The starting design was a 122-residue nanobody set against a winged helix-turn-helix transcriptional regulator from a Chloroflexota bacterium. All structures and binding effects described here were computed, and none was measured.

Target sequence: MPKHSDSGGHHHLRSRDLQLPNDQELLNVIRIFQALSDLTRAKVIFALTQGERSVNEIAAIVGASPSSVSHHLRRLRDAGLVEYHRHGNQIFYSIEDVHIAAILEEAQHHTEHTQFSAVHRAKRK

Starting nanobody: QVQLAESGGGLVQAGGSLRLSCAASGRTESLFEMGWFRQAPGKERDFVAGIFLFSGSTYYADSVKGRFTITRDNYKNTLYLQMDSLKPEDTAVYYCKGRAFNSRSKRVLDVWGQGTLVTVSS

Structure prediction before any mutation:
């Protein structure tokens, strides 16, 4: 019953040239999703879609302590999802760029499409 | 930062077709989502069709599925709405909407065009 005479390394038997991102590129993508897989951290980054905010402002919006928010912001920054700048004694956080905004909005749209949301309705913000 | 301008509206017979255009100008690299809305007299502004610019994913209101097609031309920064099998109830002012991340204010903003009138007669 020898139906498999070669194992593991004979990719030329079939002409399939699949081009995947390399391992490091995939790990960087994984870091983004890992950073977003927490309810409080999700609240933090969605609050930032409305404009830059200080740690204390974020804490008030999401209902968490400033120290907890600072921890979450560090996780988000390390994953490249948020940035900050210093203005006097205050530090303000914002989402990193248009690509992060697009990822958040498309994910939200996807969930609303499957959950009877009005995301495609004209809502004022 | 971003400006939107619609064109292509007009008078058309029921069963006919029309193509709307929405030209984007300014900092168009900030756009990540665009779409079409419409407002009939005395009614609320309703969603028609949308597209996510990076993924190309499209989505439609139930009332226009199979009749309307949203497309875009990346090189011209132009969004289109092909409207086929038009009905009198499609009569409305059609608005182009964009969603953008403004790098100076660090926020997601909505941008609207001025609208273009589509009238469908029986």
């Amino acid at each position: 019953m020898p139906k498999h005479s070669d194992s593991g390394g004979h990719h030329h038997l079939r002409s399939r040239d699949l081009q995947l991102p390399n391992d490091q590129e995939l790990l960087n993508v994984i870091r983004i999703f890992q950073a977003l897989s927490d309810l409080t951290r999700a609240k933090v980054i969605f609050a930032l879609t409305q404009g830059e905010r200080s740690v204390n402002e974020i804490a008030a919006i999401v209902g968490a302590s400033p120290s907890s928010v600072s921890h979450h912001l560090r996780r988000l920054r390390d994953a490249g999802l948020v940035e900050y700048h210093r203005h006097g004694n205050q530090i303000f956080y914002s989402i990193e760029d248009v690509h992060i905004a697009a990822i958040l909005e498309e994910a939200q749209h996807h969930t609303e499409h499957t959950q009877f949301s009005a995301v495609h309705r004209a809502k004022r913000k | 930062q971003v400006q939107l301008a619609e064109s292509g509206g007009g008078l058309v017979q029921a069963g006919g077709s029309l193509r709307l255009s929405c030209a984007a100008s300014g900092r168009t690299e900030s756009l990540f989502e665009m779409g079409w809305f419409r407002q009939a007299p005395g009614k609320e502004r309703d969603f028609v069709a949308g597209i996510f610019l990076f993924s190309g994913s499209t989505y439609y209101a139930d009332s226009v599925k199979g009749r309307f097609t949203i497309t875009r031309d990346n090189y011209k920064n132009t969004l289109y709405l092909q409207m086929d099998s038009l009905k009198p109830e499609d009569t409305a002012v059609y608005y182009c909407k964009g969603r953008a991340f403004n790098s100076r204010s660090k926020r997601v903003l909505d941008v609207w065009g001025q609208g273009t009138l589509v009238t469908v007669s029986s």

Numbering runs sequentially along each chain, with no antibody scheme. The nanobody sat mainly along the target helix running from V98 past H109. Binder F32 in CDR1 and F52, F54 and Y59 in CDR2 laid their rings on this helix, while binder S55 hydrogen-bonded to target E106 and framework F37 touched target A122. In CDR3, R99 formed a salt bridge with target E105, and F101 lay against target I95, D97, V98 and A101. Further along that loop, K106 paired with target E83, R107 rested on target Q50, and V108 made a backbone-to-backbone hydrogen bond with target T49. Each step applied changes to the best binder so far, called the template.

In step 1, the S103->Y variant was predicted to bind the target about as well as the start. The CDR3 serine had no lasting partner, whereas the tyrosine lay against target D97 and V98 and hydrogen-bonded to the V98 backbone. The pose shifted, and the added contacts brought no net gain, so the template stayed.

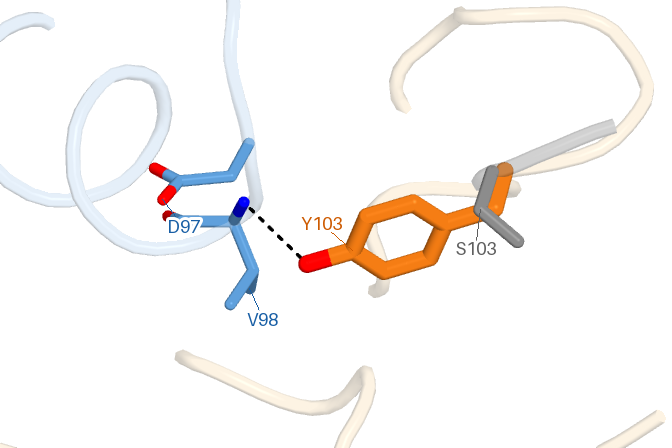
S103->Y beside target D97 and V98, with the old side chain gray, the new one orange and target residues blue. These views use one predicted model apiece and draw its polar contacts as dashes; the discussion ignores those that don't recur across predictions.

The F54->Y/F101->H variant of step 2, set against the template, was a far weaker binder in the prediction. Both phenylalanines had flanked target V98, and the variant could not be placed reliably. More polar rings may have suited this patch poorly, but neither change could be blamed alone.

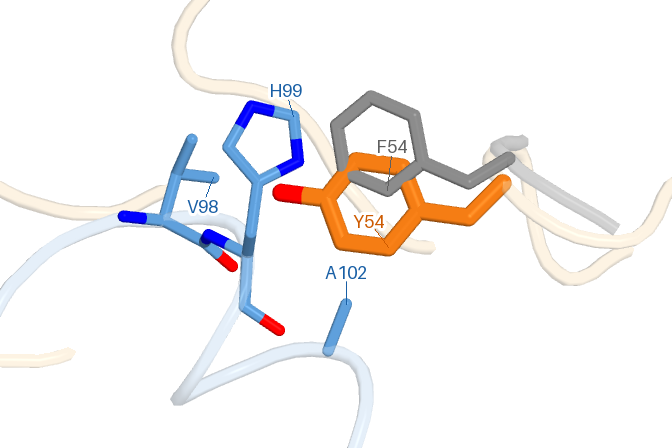
F54->Y near target V98, H99 and A102, with the variant laid onto the earlier pose.

With S55->V/Y59->D in step 3, the complex was expected to be far less stable. No trustworthy pose emerged. Valine lacked the hydroxyl that had bonded to target E106, and aspartate lacked the ring that had covered target H109, so either CDR2 loss could have mattered.

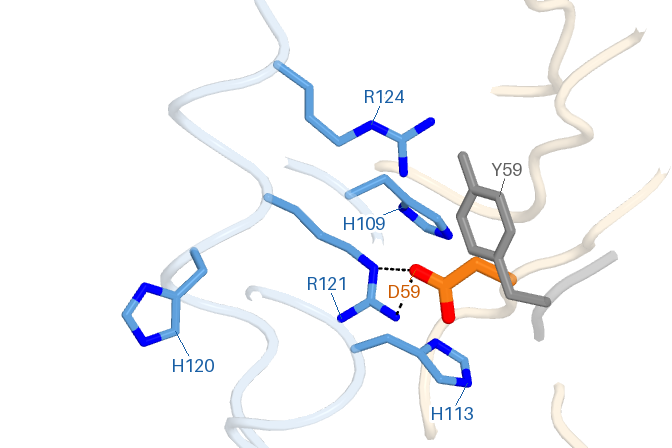
Y59->D with target H109, H113, H120, R121 and R124.

In step 4, the sequence containing A100->V/S105->L bound the target more tightly in the model and became the template. Binder S105 had only grazed target G51 and E52, and A100, V100 and L105 made no steady contact. The contacts did not explain the gain, though an effect on the shape of CDR3 was possible.

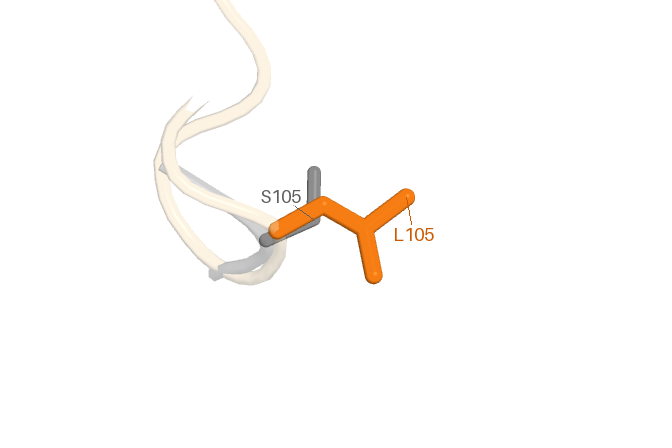
S105->L, with the old binder laid onto the new pose and no target residue close enough to draw.

In step 5, F32->W/K106->N appeared to leave predicted affinity far lower. Binder F32 had fitted against target V98, A101, A102 and E105, and K106 had paired with target E83. The variant had no dependable pose. Tryptophan may have been too bulky, neutral asparagine could not keep a salt bridge, and the two effects were not separated.

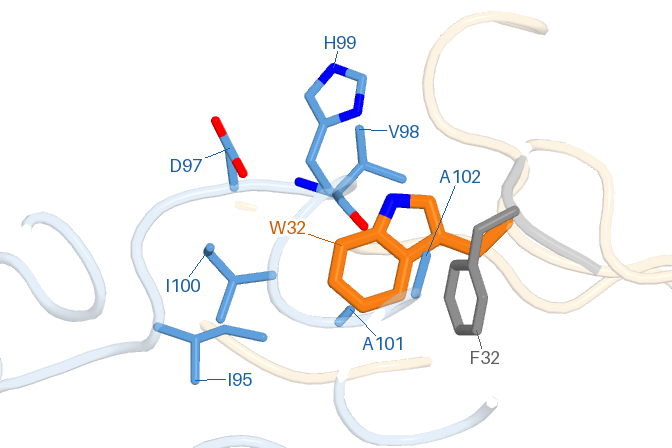
F32->W near target V98, A101 and A102, with the variant laid onto the earlier pose.

The R99->S/F101->Y variant of step 6 was predicted to bind the target worse. Tyrosine kept the old ring's packing, reached target A101 and hydrogen-bonded to the backbone of target I95. Serine gave up the salt bridge to target E105, while also removing a positive charge from near target R124. The lost bridge was a plausible cause, although it was not tested alone.

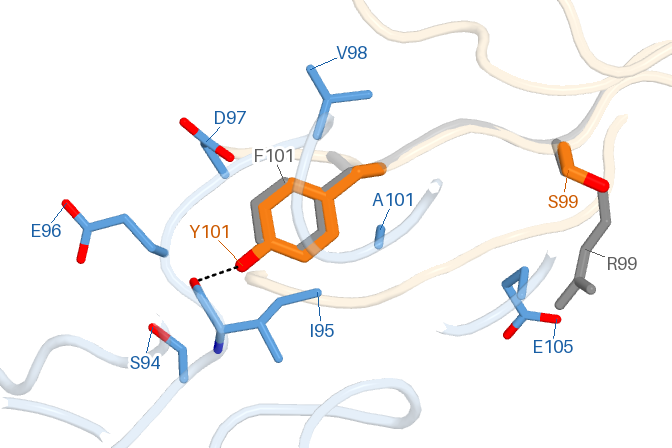
R99->S and F101->Y with target I95, D97, V98, A101 and E105.

Set against the template, the F101->L variant of step 7 was a weaker predicted binder. Phenylalanine had covered target I95, D97 and V98, whereas leucine met target V98, H99 and A102 in a shifted pose. Binder F32 and F54 both lost hold of target V98, and new hydrogen bonds from binder K106 and R107 to the target backbone did not compensate. The ring seemed to help seat its neighbours.

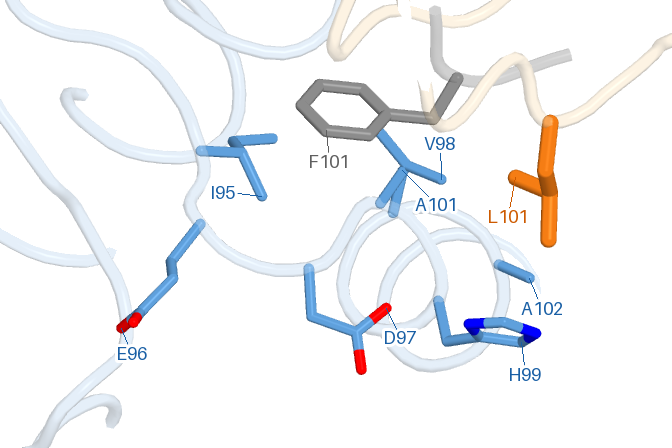
F101->L beside target I95, D97, V98, H99 and A102.

Once the binder acquired F101->I in step 8, the modelled complex was far less stable. No convincing arrangement replaced the packing on target I95, D97 and V98. Since leucine and isoleucine are both hydrophobic, this position probably needed the reach and flat face of phenylalanine as well as its nonpolar character.

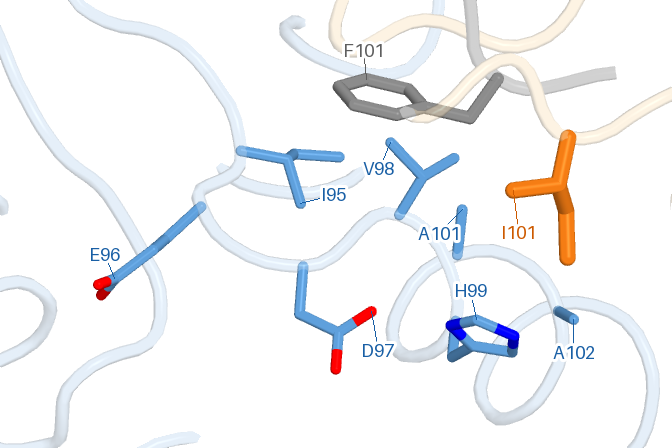
F101->I beside target I95, D97, V98, H99 and A102.

In step 9, the sequence containing S30->G/S103->Y was computed to bind more tightly and became the template. Glycine in CDR1 only brushed target V98, as serine had. Tyrosine again lay on target D97 and V98 and bonded to the V98 backbone. As the pose shifted, binder F101 reached target E96, and binder K106 moved its salt bridge from target E83 to E96. The same tyrosine had been neutral in step 1, so the gain may have depended on the flexible glycine or on the changes inherited from step 4.

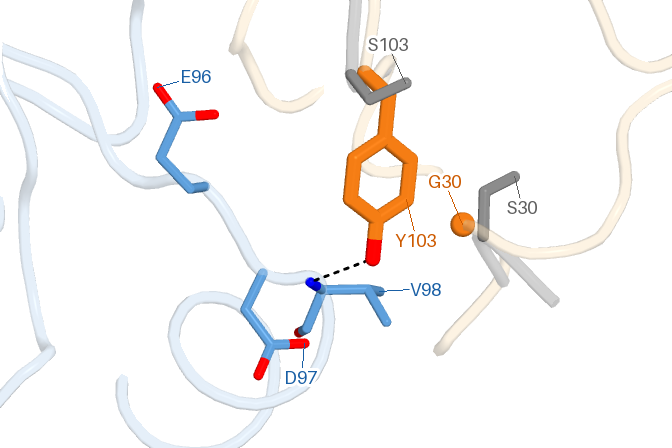
S30->G and S103->Y with target E96, D97 and V98.

Step 10, F32->I/R107->K, seemed to leave modelled affinity lower. Isoleucine kept target A102 and E105 but no longer reached V98, while lysine kept target Q50 and added G51. Binder F101 also lost target D97, and binder Y103 lost its hydrogen bond. This suggested a looser fit around target V98, without isolating either change.

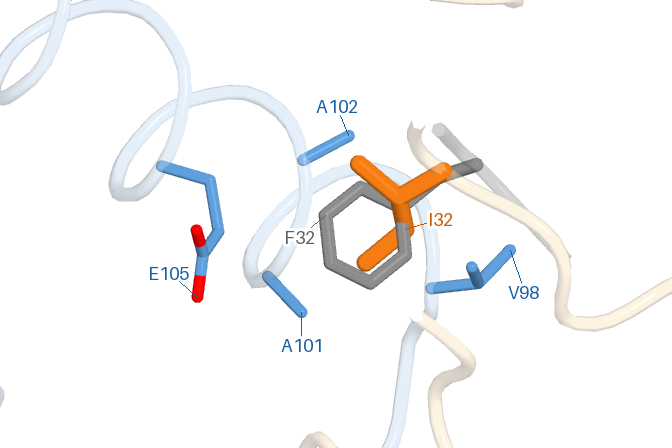
F32->I with target V98, A101, A102 and E105.

In step 11, the F54->D/Y59->W variant was predicted to bind far worse. Its position on the target was uncertain. Aspartate put a charge where a ring had covered target V98, H99 and A102, close to acidic target residues, and tryptophan added bulk by target H109. Either could have disturbed CDR2.

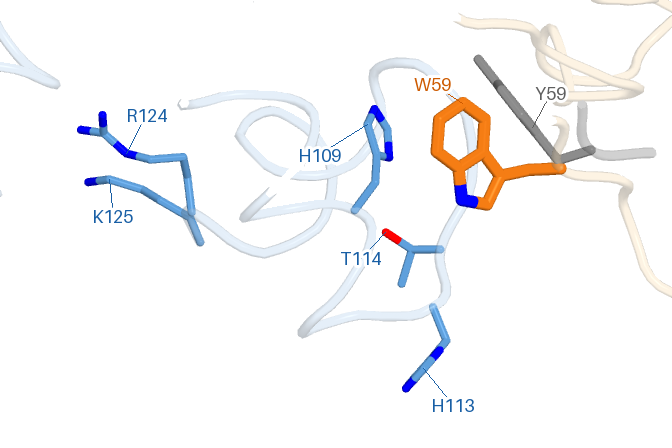
Y59->W with target H109, H113, T114, R124 and K125.

Compared with the template, the G30->W/V108->H variant of step 12 was a far weaker binder by prediction. Binder G30 had skimmed target V98, and V108 had held the backbone of target T49. Larger rings might have crowded either site, but without a reliable pose this remained conjecture.

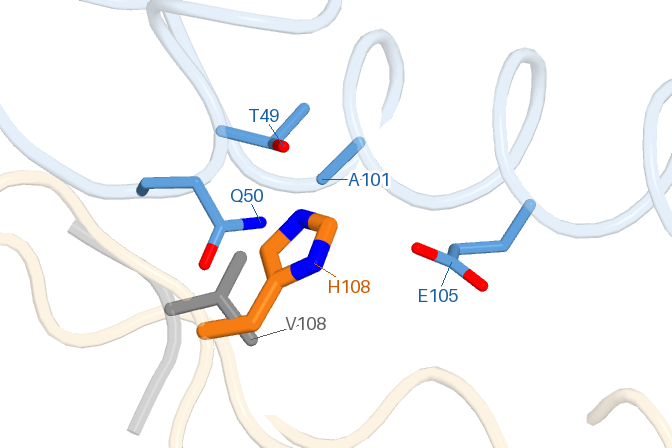
V108->H with target T49, Q50, A101 and E105.

With G30->N/Y103->Q in step 13, the complex was expected to be less stable. Asparagine touched target V98 as lightly as glycine had, but glutamine kept none of the tyrosine's contacts. Binder F101 left target E96, and binder K106 returned to target E83. The interface had largely reverted to its state before step 9, which probably accounted for the loss.

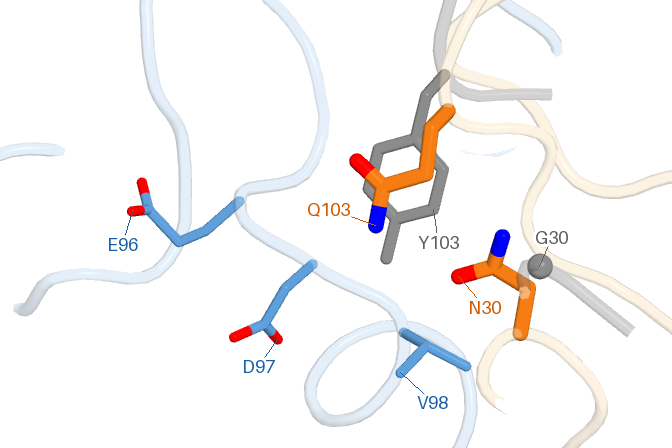
G30->N and Y103->Q with target E96, D97 and V98.

In step 14, the sequence containing E33->F bound more tightly in the model and became the template. This CDR1 glutamate had formed a salt bridge with target R124, and phenylalanine found no steady partner. Elsewhere, binder S57 gained a hydrogen bond to target E106, and binder Y59 reached target H113. The benefit thus seemed indirect, perhaps because CDR2 settled better on the helix. A visible salt bridge was not necessarily worth keeping.

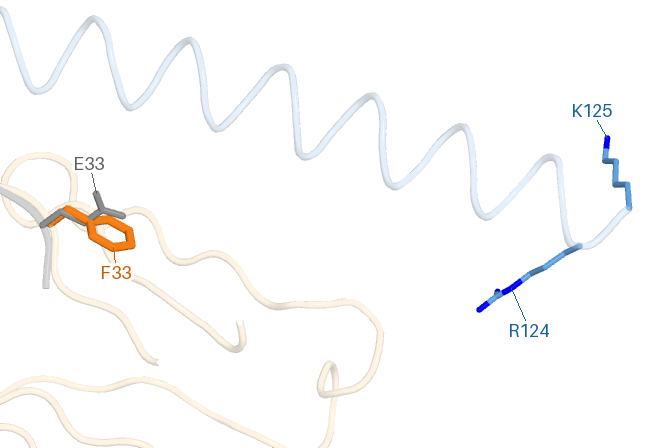
E33->F with target R124 and K125.

In step 15, F54->Y/Y103->S appeared to leave computed affinity lower. Binder Y54 kept the contacts with target V98, H99 and A102, so tyrosine could be accommodated there. Serine lost both the packing and the hydrogen bond at target V98, the pose moved, and binder K106 switched from target E96 to E83. The resemblance to step 13 pointed to the loss of binder Y103, though a cost from Y54 was not excluded.

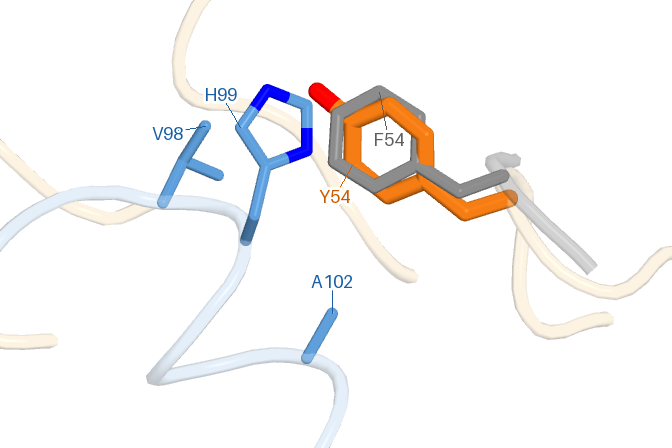
F54->Y with target V98, H99 and A102.

The V108->Q variant of step 16 was predicted to bind the target far worse. Glutamine preserved the backbone bond to target T49 and even added packing against target T49 and A101. However, the pose shifted, binder R107 left target Q50, and binder K106 traded target E96 for E83. The longer, polar side chain may have pushed this stretch of CDR3 out of place.

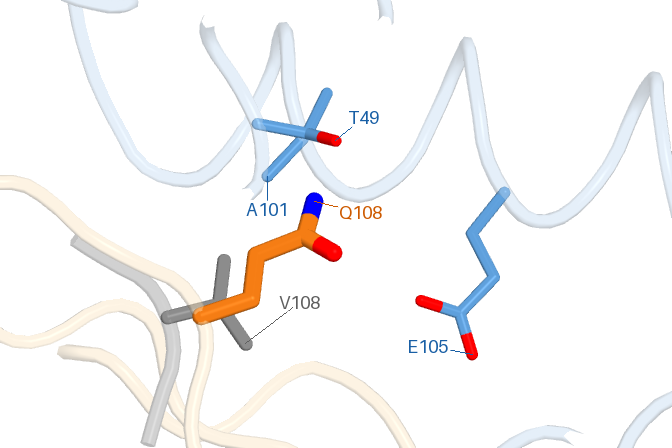
V108->Q with target T49, A101 and E105.

Set against the template, the F52->R variant of step 17 was a weaker predicted binder. Phenylalanine had lain across target E105, E106 and H109. Arginine still touched the latter two, formed a salt bridge with E105 and hydrogen-bonded to H109. These bonds may not have repaid the loss of the ring and the cost of stripping water from a charge, especially as binder R99 already paired with target E105.

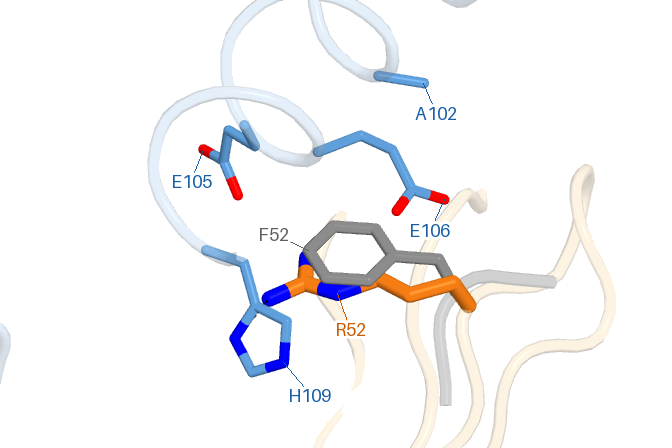
F52->R with target A102, E105, E106 and H109.

The best design overall was the template from step 14, carrying S30->G/E33->F/A100->V/S103->Y/S105->L. It was predicted to bind far better than the start, with moderate confidence in its modelled interface.

Final sequence: QVQLAESGGGLVQAGGSLRLSCAASGRTEGLFFMGWFRQAPGKERDFVAGIFLFSGSTYYADSVKGRFTITRDNYKNTLYLQMDSLKPEDTAVYYCKGRVFNYRLKRVLDVWGQGTLVTVSS

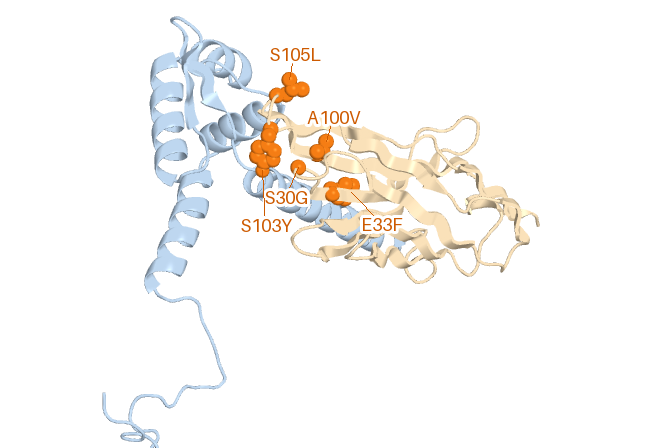
The whole final complex, with the target pale blue, the binder pale orange and side chains that differ from the start as orange spheres.

For this target, the predictions favored aromatic rings along the helix: binder F32, F54 and F101 around target V98, and binder F52 and Y59 by target H109. The evidence was cleanest for F101 and F52, which were changed alone. The favored design met the target's glutamates with charged or hydroxyl-bearing partners, placing binder R99 at target E105, binder K106 at target E96, and binder S55, S57 and Y59 at target E106. It also combined binder Y103, bonded to the target V98 backbone, with glycine at binder position 30, and kept a compact, nonpolar V108 beside target T49. Binder F33 and the V100/L105 pair were favored despite making no steady target contact.

The predictions argued against aliphatic replacements for binder F101, arginine at binder position 52 and larger polar side chains at binder position 108. Paired changes suggested, less firmly, avoiding aspartate at binder positions 54 and 59 and leaving the size of F32 alone. Extra contacts at a changed residue were a poor guide to predicted affinity, and had to be weighed against what happened across the rest of the interface.